# Fitting a helical minibinder to the strands of a regulatory protein

How does a small helical protein hold on to a surface made largely of β-strands? The site on this target, a regulatory protein from Streptomycetaceae, mixes small and hydrophobic residues with a few polar and charged ones. Covering nonpolar surface is generally favorable, but any polar group that loses its water needs a new partner, and a binder has to manage both at once.

The target sequence: MRSIPVDTSAAMLMCATEPQVKLKDLKTGEVSTDRDTGATLYTVGIVFIANGAADVVKVTVPEPGLPNGLTAGSPLVLTGLVALPWENNMGGQMRHGVAFRASAVALKAA

The starting design, a 63-residue minibinder: SNLFRQAERVVRELKRAGPPGVTDKVLDDLERALKRYVEEELSGLDPETFMNGAVRLIRAAAQ

Predicted complex (target, then binder):
């Protein structure tokens, strides 16, 4: 699997949705964990504003990388943001996308 | 209530108010993202809180 570093030095970032535990299996409720460390993974909805454009993306963050008090509307800094291209073949249909992961999220002073 | 209509109303009101440093393009981008996100990741996302937070962030960065 290939990871692509994403530069955020010129971006404005805000929490769109509070961290939620990332589920590996929706039916059983099995949580997703970091393969290398065993840490529970969370998803955070993040507003990404750069170069006169804006979007909202889900970013996966391991539990040790989450700050206290992260709420919707909080300005953020991301550490180690990477894009992770993925693809699979489900029932004869090729599917692909890009996932995002960061090592940490920090609150930015207002 | 229809979250799509709420998002459209908030964006329309913000465009009328014309907050400094916030372009109509950025507001349109955020509206589009909010609508997609609600469709795919439906949860406690509040369009007014989302849009007002984004506007505050942009204005703070312009200072």
């Amino acid at each position: 699997m290939r990871s692509i570093p994403v530069d955020t030095s010129a971006a404005m970032l805000m929490c769109a949705t509070e961290p939620q535990v990332k589920l590996k299996d929706l039916k059983t409720g099995e949580v997703s964990t970091d393969r290398d460390t065993g840490a529970t993974l969370y998803t955070v909805g993040i507003v990404f504003i750069a170069n006169g454009a804006a979007d909202v993306v889900k970013v996966t963050v391991p539990e040790p990388g989450l700050p206290n008090g992260l709420t919707a509307g909080s300005p953020l800094v991301l550490t180690g943001l990477v894009a992770l291209p993925w693809e699979n073949n489900m029932g004869g249909q090729m599917r692909h996308g890009v996932a995002f992961r960061a090592s940490a999220v920090a609150l930015k002073a207002a | 209530s229809n979250l799509f209509r709420q998002a459209e109303r908030v964006v329309r009101e913000l465009k009328r108010a014309g907050p400094p440093g916030v372009t109509d393009k950025v507001l349109d981008d955020l509206e589009r993202a909010l609508k997609r996100y609600v469709e795919e990741e439906l949860s406690g996302l509040d369009p007014e809180t989302f849009m007002n937070g984004a506007v505050r962030l942009i204005r703070a960065a312009a200072q």

Every structure and outcome here is a computed prediction, with no affinity measurement behind it. In each trial a script makes one or more replacements in the baseline, the best design so far.

At the start, the binder's second helix runs along target G52 to K58, with binder R36 and E41 forming salt bridges to target D55 and K58. From the third helix, F50 rests on target A16 and V47, and L57 on target M14 and P75.

## Trial 1: K25M and E41A

If K25M and E41A were the only differences from the baseline, would binding stay the same? No, it is predicted to decrease. In the second helix, K25 hydrogen-bonds to the backbone of target G52, and E41 pairs with target K58. Neither new side chain can supply those polar interactions, and the variant cannot be placed reliably on the target. Either loss could be responsible, and the baseline stays.

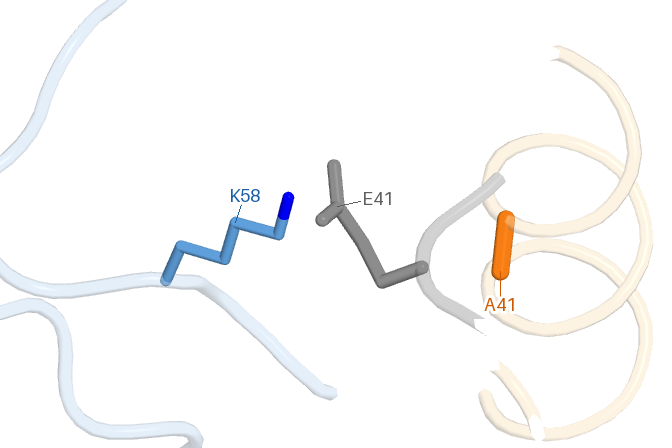
E41A beside target K58, with the old side chain in gray, the new one in orange and the target in blue. Here and below, any dashes link polar atoms that lie close in one sampled model; a bond that most other predictions lack is treated as absent in the text.

## Trial 2: D29L, F50S, G53I and A54L

What do D29L, F50S, G53I and A54L do to binding? Predicted binding becomes much weaker. Binder D29 normally sits against target A54, while F50 covers a hydrophobic patch that serine is probably too small and polar to fill. Binder positions 53 and 54, previously making little or no contact, gain bulk. No dependable bound structure emerges, and the set is dropped.

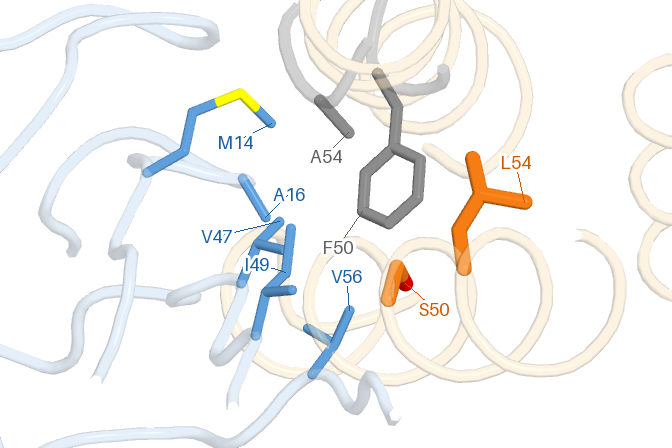
F50S and A54L overlaid on the earlier pose, near target M14, A16, V47, I49 and V56.

## Trial 3: D29A

Does the D29A variant bind more tightly than the baseline? No, it is predicted to bind far less tightly. Trimming this second-helix aspartate, which lies against target A54, is enough to leave the binder's position uncertain. The carboxylate seems to offer something that a methyl group cannot, and D29 stays.

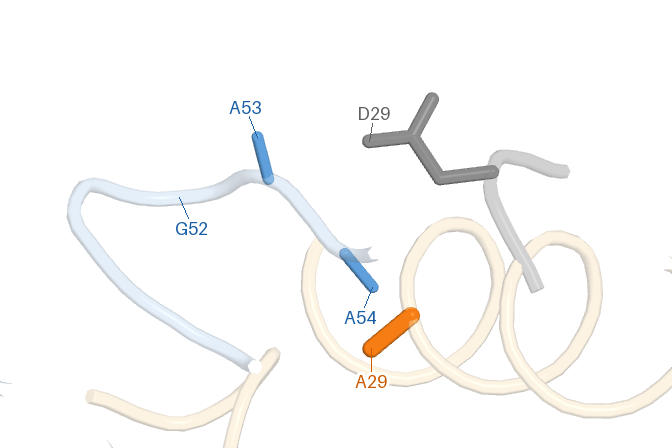
D29A overlaid on the earlier pose, beside target G52, A53 and A54.

## Trial 4: A33P, R36F, Y37F and L57Y

If the binder carried A33P, R36F, Y37F and L57Y, would binding get stronger? No, it is expected to weaken. R36F removes the charge that pairs with target D55, and Y37F removes the hydroxyl available to target T17. Proline may distort the second helix, while tyrosine adds bulk near target M14 and P75. With no trustworthy pose, these remain possible causes only. None of the replacements is kept.

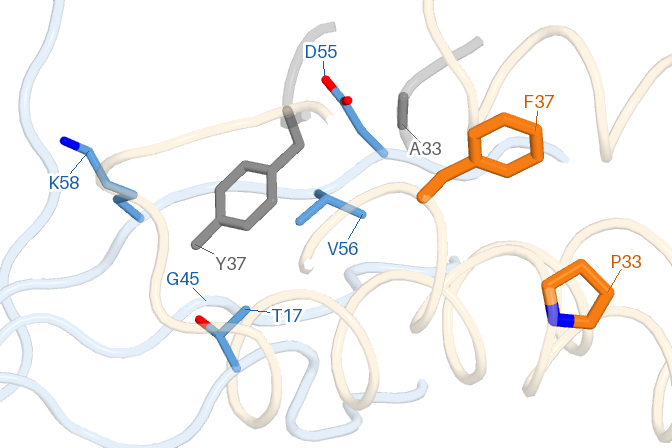
Y37F and A33P overlaid on the earlier pose, with target T17, G45, D55, V56 and K58.

## Trial 5: D29K, L30Y, R36M and Y37F

Would D29K, L30Y, R36M and Y37F disrupt binding? Yes, severely, according to the prediction. Along the second helix, the charge at position 29 reverses, a larger ring replaces the leucine against target V47, and the polar partners of target D55 and T17 disappear. The binder finds no convincing placement, plausibly because so much of its contact face changes. The baseline stands.

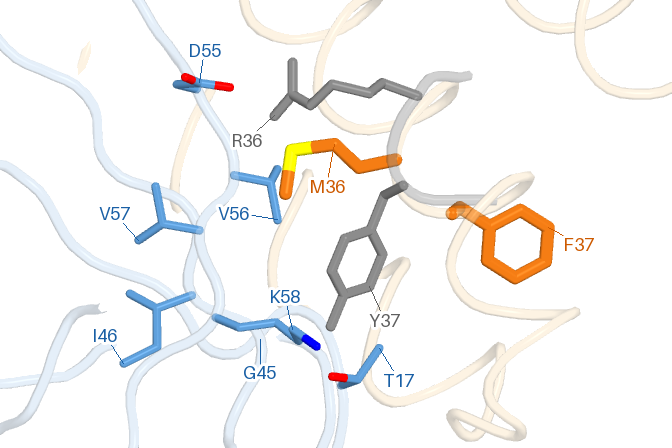
Y37F and R36M overlaid on the earlier pose, near target T17, G45 and D55 to K58.

## Trial 6: D29E and S43N

Up, down or flat: where does binding go after D29E and S43N? Down, in the prediction. Loop residue S43 has no consistent target contact, whereas D29 touches target A54. Glutamate keeps the charge but carries it one carbon farther out, so reach may matter. The pose is uncertain and S43N could also contribute. Both are discarded.

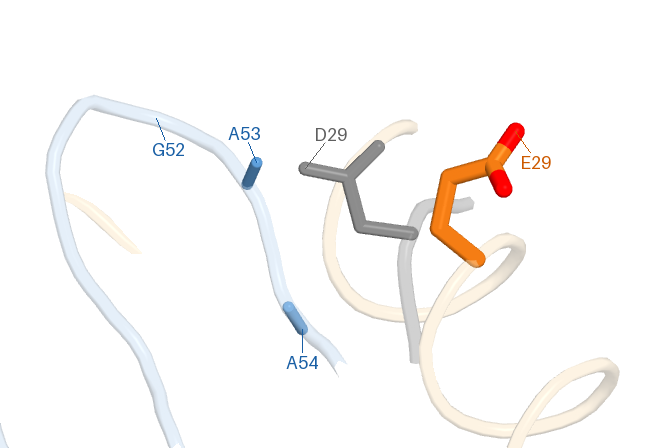
D29E beside target G52, A53 and A54.

## Trial 7: Y37D, E41R, F50E and G53E

With Y37D, E41R, F50E and G53E as the only differences, would binding remain the same? No, computed binding decreases. Acids replace the rings that cover target G45, V56, A16 and V47, another acid appears at binder position 53, and E41R brings a positive charge toward target K58. Burying charges and pairing like with like are both likely to cost, though no reliable complex is available to confirm it. The baseline is unchanged.

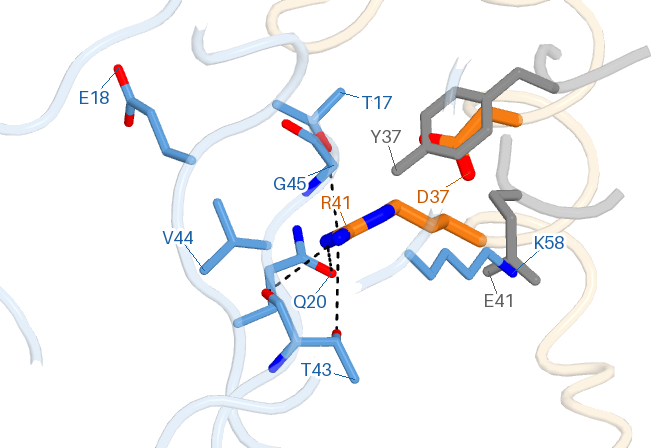
Y37D and E41R among target residues including T17, E18, G45 and K58.

## Trial 8: Y37W

What consequence does Y37W have for binding? It is predicted to become weaker. Binder Y37 fits among target T17, G45, V56 and K58, hydrogen-bonding to the threonine. Tryptophan is aromatic too, but it is larger and lacks the hydroxyl, and the variant has no well-defined pose. Aromatic character alone appears insufficient, so tyrosine stays.

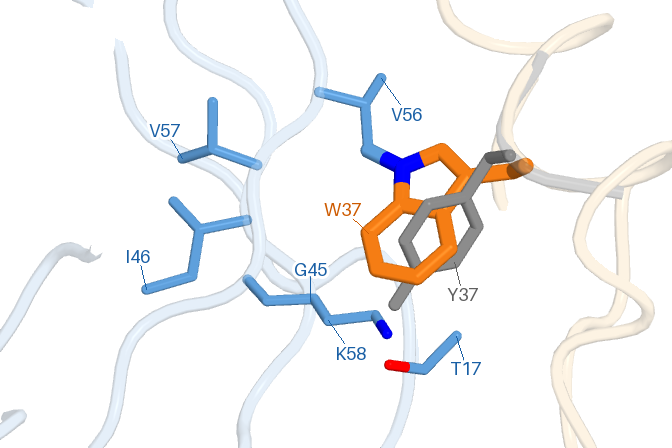
Y37W with target T17, G45, I46, V56, V57 and K58.

## Trial 9: I58Y

Does the I58Y variant bind more tightly than the baseline? No, about as tightly, by prediction. In the third helix, I58 has no steady partner, while tyrosine reaches target M12. Binder Y37 also gains a hydrogen bond to the backbone of target G45 and a contact with target V57. Extra contacts evidently do not guarantee a better design, and I58Y is not carried forward.

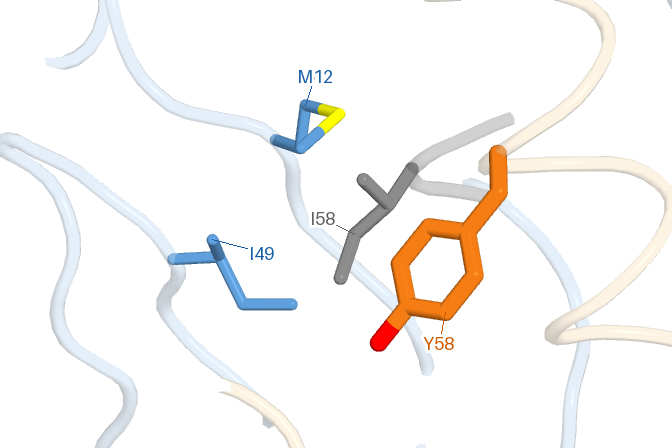
I58Y near target M12 and I49.

## Trial 10: A33R

If the binder carried A33R, would binding get stronger? No, it is predicted to weaken sharply. Binder A33 lies where the second helix meets target D55 and V56. Arginine might look like a good partner for that aspartate, yet the variant cannot be positioned with confidence. A likely reason is that the helix passes too close to the strand to admit a long side chain. Alanine is retained.

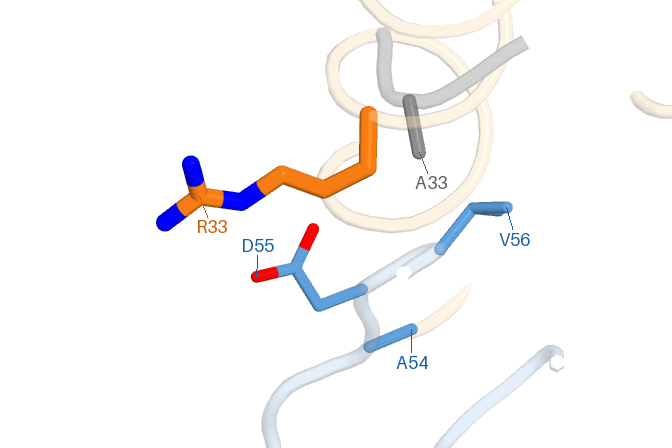
A33R against target A54, D55 and V56.

## Trial 11: T49I

Would T49I disrupt binding? No, it enhances predicted binding. Threonine at this third-helix position makes no lasting target contact, but isoleucine reaches A72 in a target loop. Exchanging a hydroxyl for hydrocarbon plausibly suits that alanine's methyl group. Although binder L57 loses touch with target M14, the T49I design becomes the baseline.

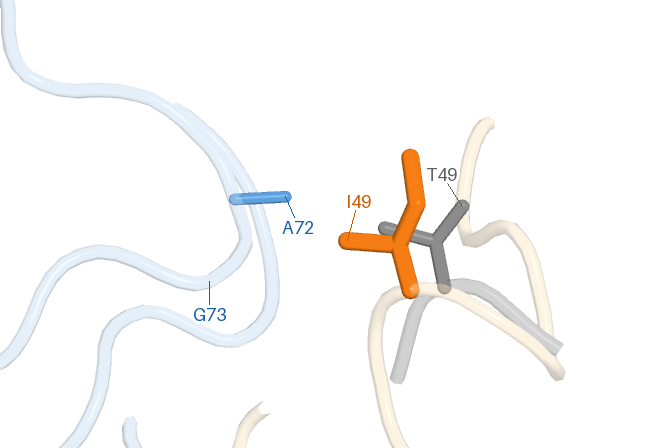
T49I beside target A72 and G73.

## Trial 12: L45I and A60R

Is binding up, down or flat after L45I and A60R? Up, by a large predicted margin. In the binder loop, L45 touches target A16 and T17, while isoleucine keeps only T17. Third-helix position 60 has no steady contact before or after, and binder Y37 loses its hydrogen bond to target T17.

These contacts do not explain the gain. A β-branched side chain might stiffen the loop, or arginine might improve the surface charge, but neither is tested alone here. Both enter the baseline.

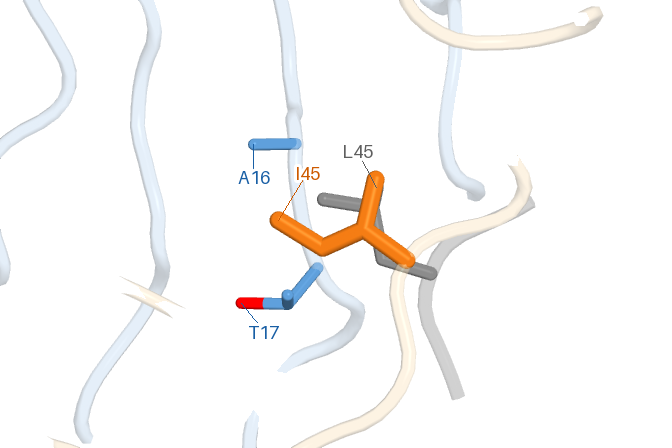
L45I beside target A16 and T17.

## Trial 13: A7V and P19V

If A7V and P19V were the only changes, would binding hold steady? No, it is predicted to fall steeply. Binder position 7, in the first helix, and position 19, in a loop, have no regular target contact in either design. Even so, binder I49 leaves target A72 and binder F50 picks up target M14. The replacements may act indirectly by shifting the binder's fold. Neither is kept.

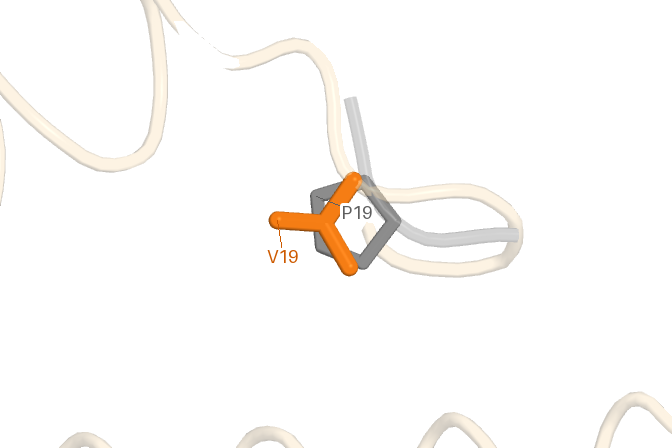
P19V, with no target residue close enough to be drawn.

## Trial 14: D29A

What does D29A do to binding in the current baseline? Predicted binding becomes much weaker. Here binder D29 both touches target A54 and hydrogen-bonds to its backbone. Alanine's side chain cannot make that bond, and the pose again becomes uncertain. This supports a role for the aspartate as an anchor, and it stays.

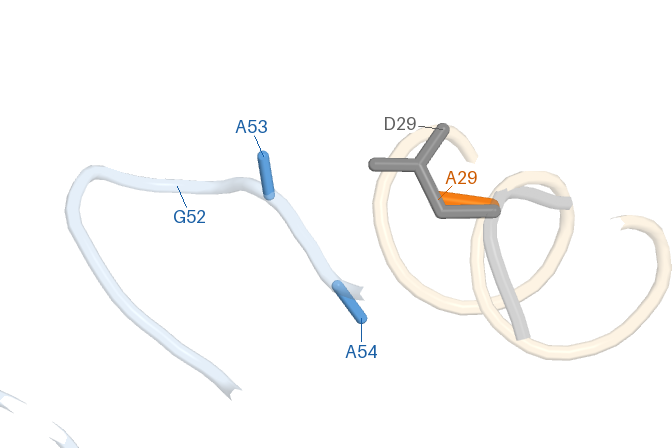
D29A overlaid on the earlier pose, next to target G52, A53 and A54.

## Trial 15: R12K, L34Y, S43V and L57V

Does the variant with R12K, L34Y, S43V and L57V bind more tightly than the baseline? Yes, it is predicted to. Binder positions 12 and 34 make no sustained target contact, and loop position 43 only grazes the surface. L57 lies against target M12, L13 and P75, while the shorter valine meets M12, M14 and P75. It may fit better beside the flexible methionines, but the other replacements could help by shaping the binder. All four are carried forward.

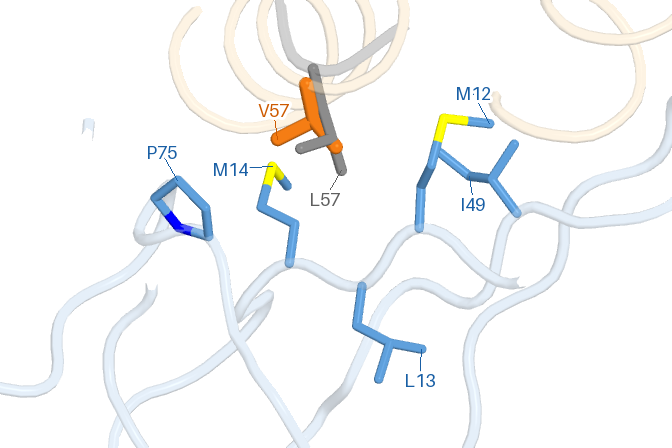
L57V among target M12, L13, M14, I49 and P75.

## Trial 16: D29A and I45L

If the binder carried D29A and I45L, would binding strengthen? No, it is expected to weaken. Binder A29 touches target A53 and lacks the hydrogen bond to target A54, while position 45 moves from target T17 to A16. Binder Y37 regains its hydrogen bond to target T17 but loses contact with target G45 and K58, and binder A33 trades target V56 for A54. The pattern suggests that the second helix slips, and the baseline is retained.

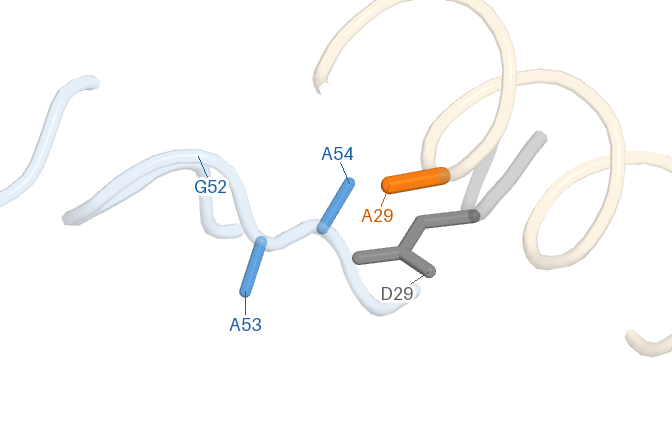
D29A near target G52, A53 and A54.

## The final design: R12K, L34Y, S43V, L45I, T49I, L57V and A60R

The best design is the one from trial 15, which includes the replacements from trials 11 and 12. Its predicted binding is far better than that of the starting design, and its interface is modelled with confidence.

The final sequence: SNLFRQAERVVKELKRAGPPGVTDKVLDDLERAYKRYVEEELVGIDPEIFMNGAVRVIRRAAQ

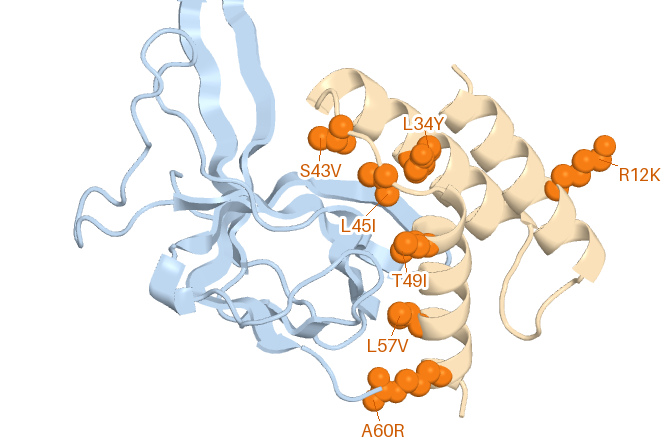
The whole final complex, with the target in pale blue, the binder in pale orange and the side chains that differ from the start as orange spheres.

## What this target wants from a binder

Along the second helix, the predictions favor keeping the original contact face. That means aspartate at 29 for the backbone of target A54, a small alanine at 33 against target D55 and V56, and tyrosine at 37 over target G45, V56 and K58. The tyrosine's fit seems to matter more than its hydrogen bond to target T17, which the final design lacks. Binder R36 and E41 complement target D55 and K58, although neither is tested alone.

In the following loop and third helix, the predictions favor hydrophobic side chains: I45 on target T17, I49 on target A72, F50 on target A16, V47 and V56, and V57 on target M12, M14 and P75. Of these, only the benefit of binder I49 is shown in isolation.

The predictions argue against removing the carboxylate at binder position 29 or crowding positions 33 and 37. Less directly, they disfavor polar residues at 50 and broken salt bridges. Positions away from the interface also need care, since replacements there can sharply weaken predicted binding without touching the target.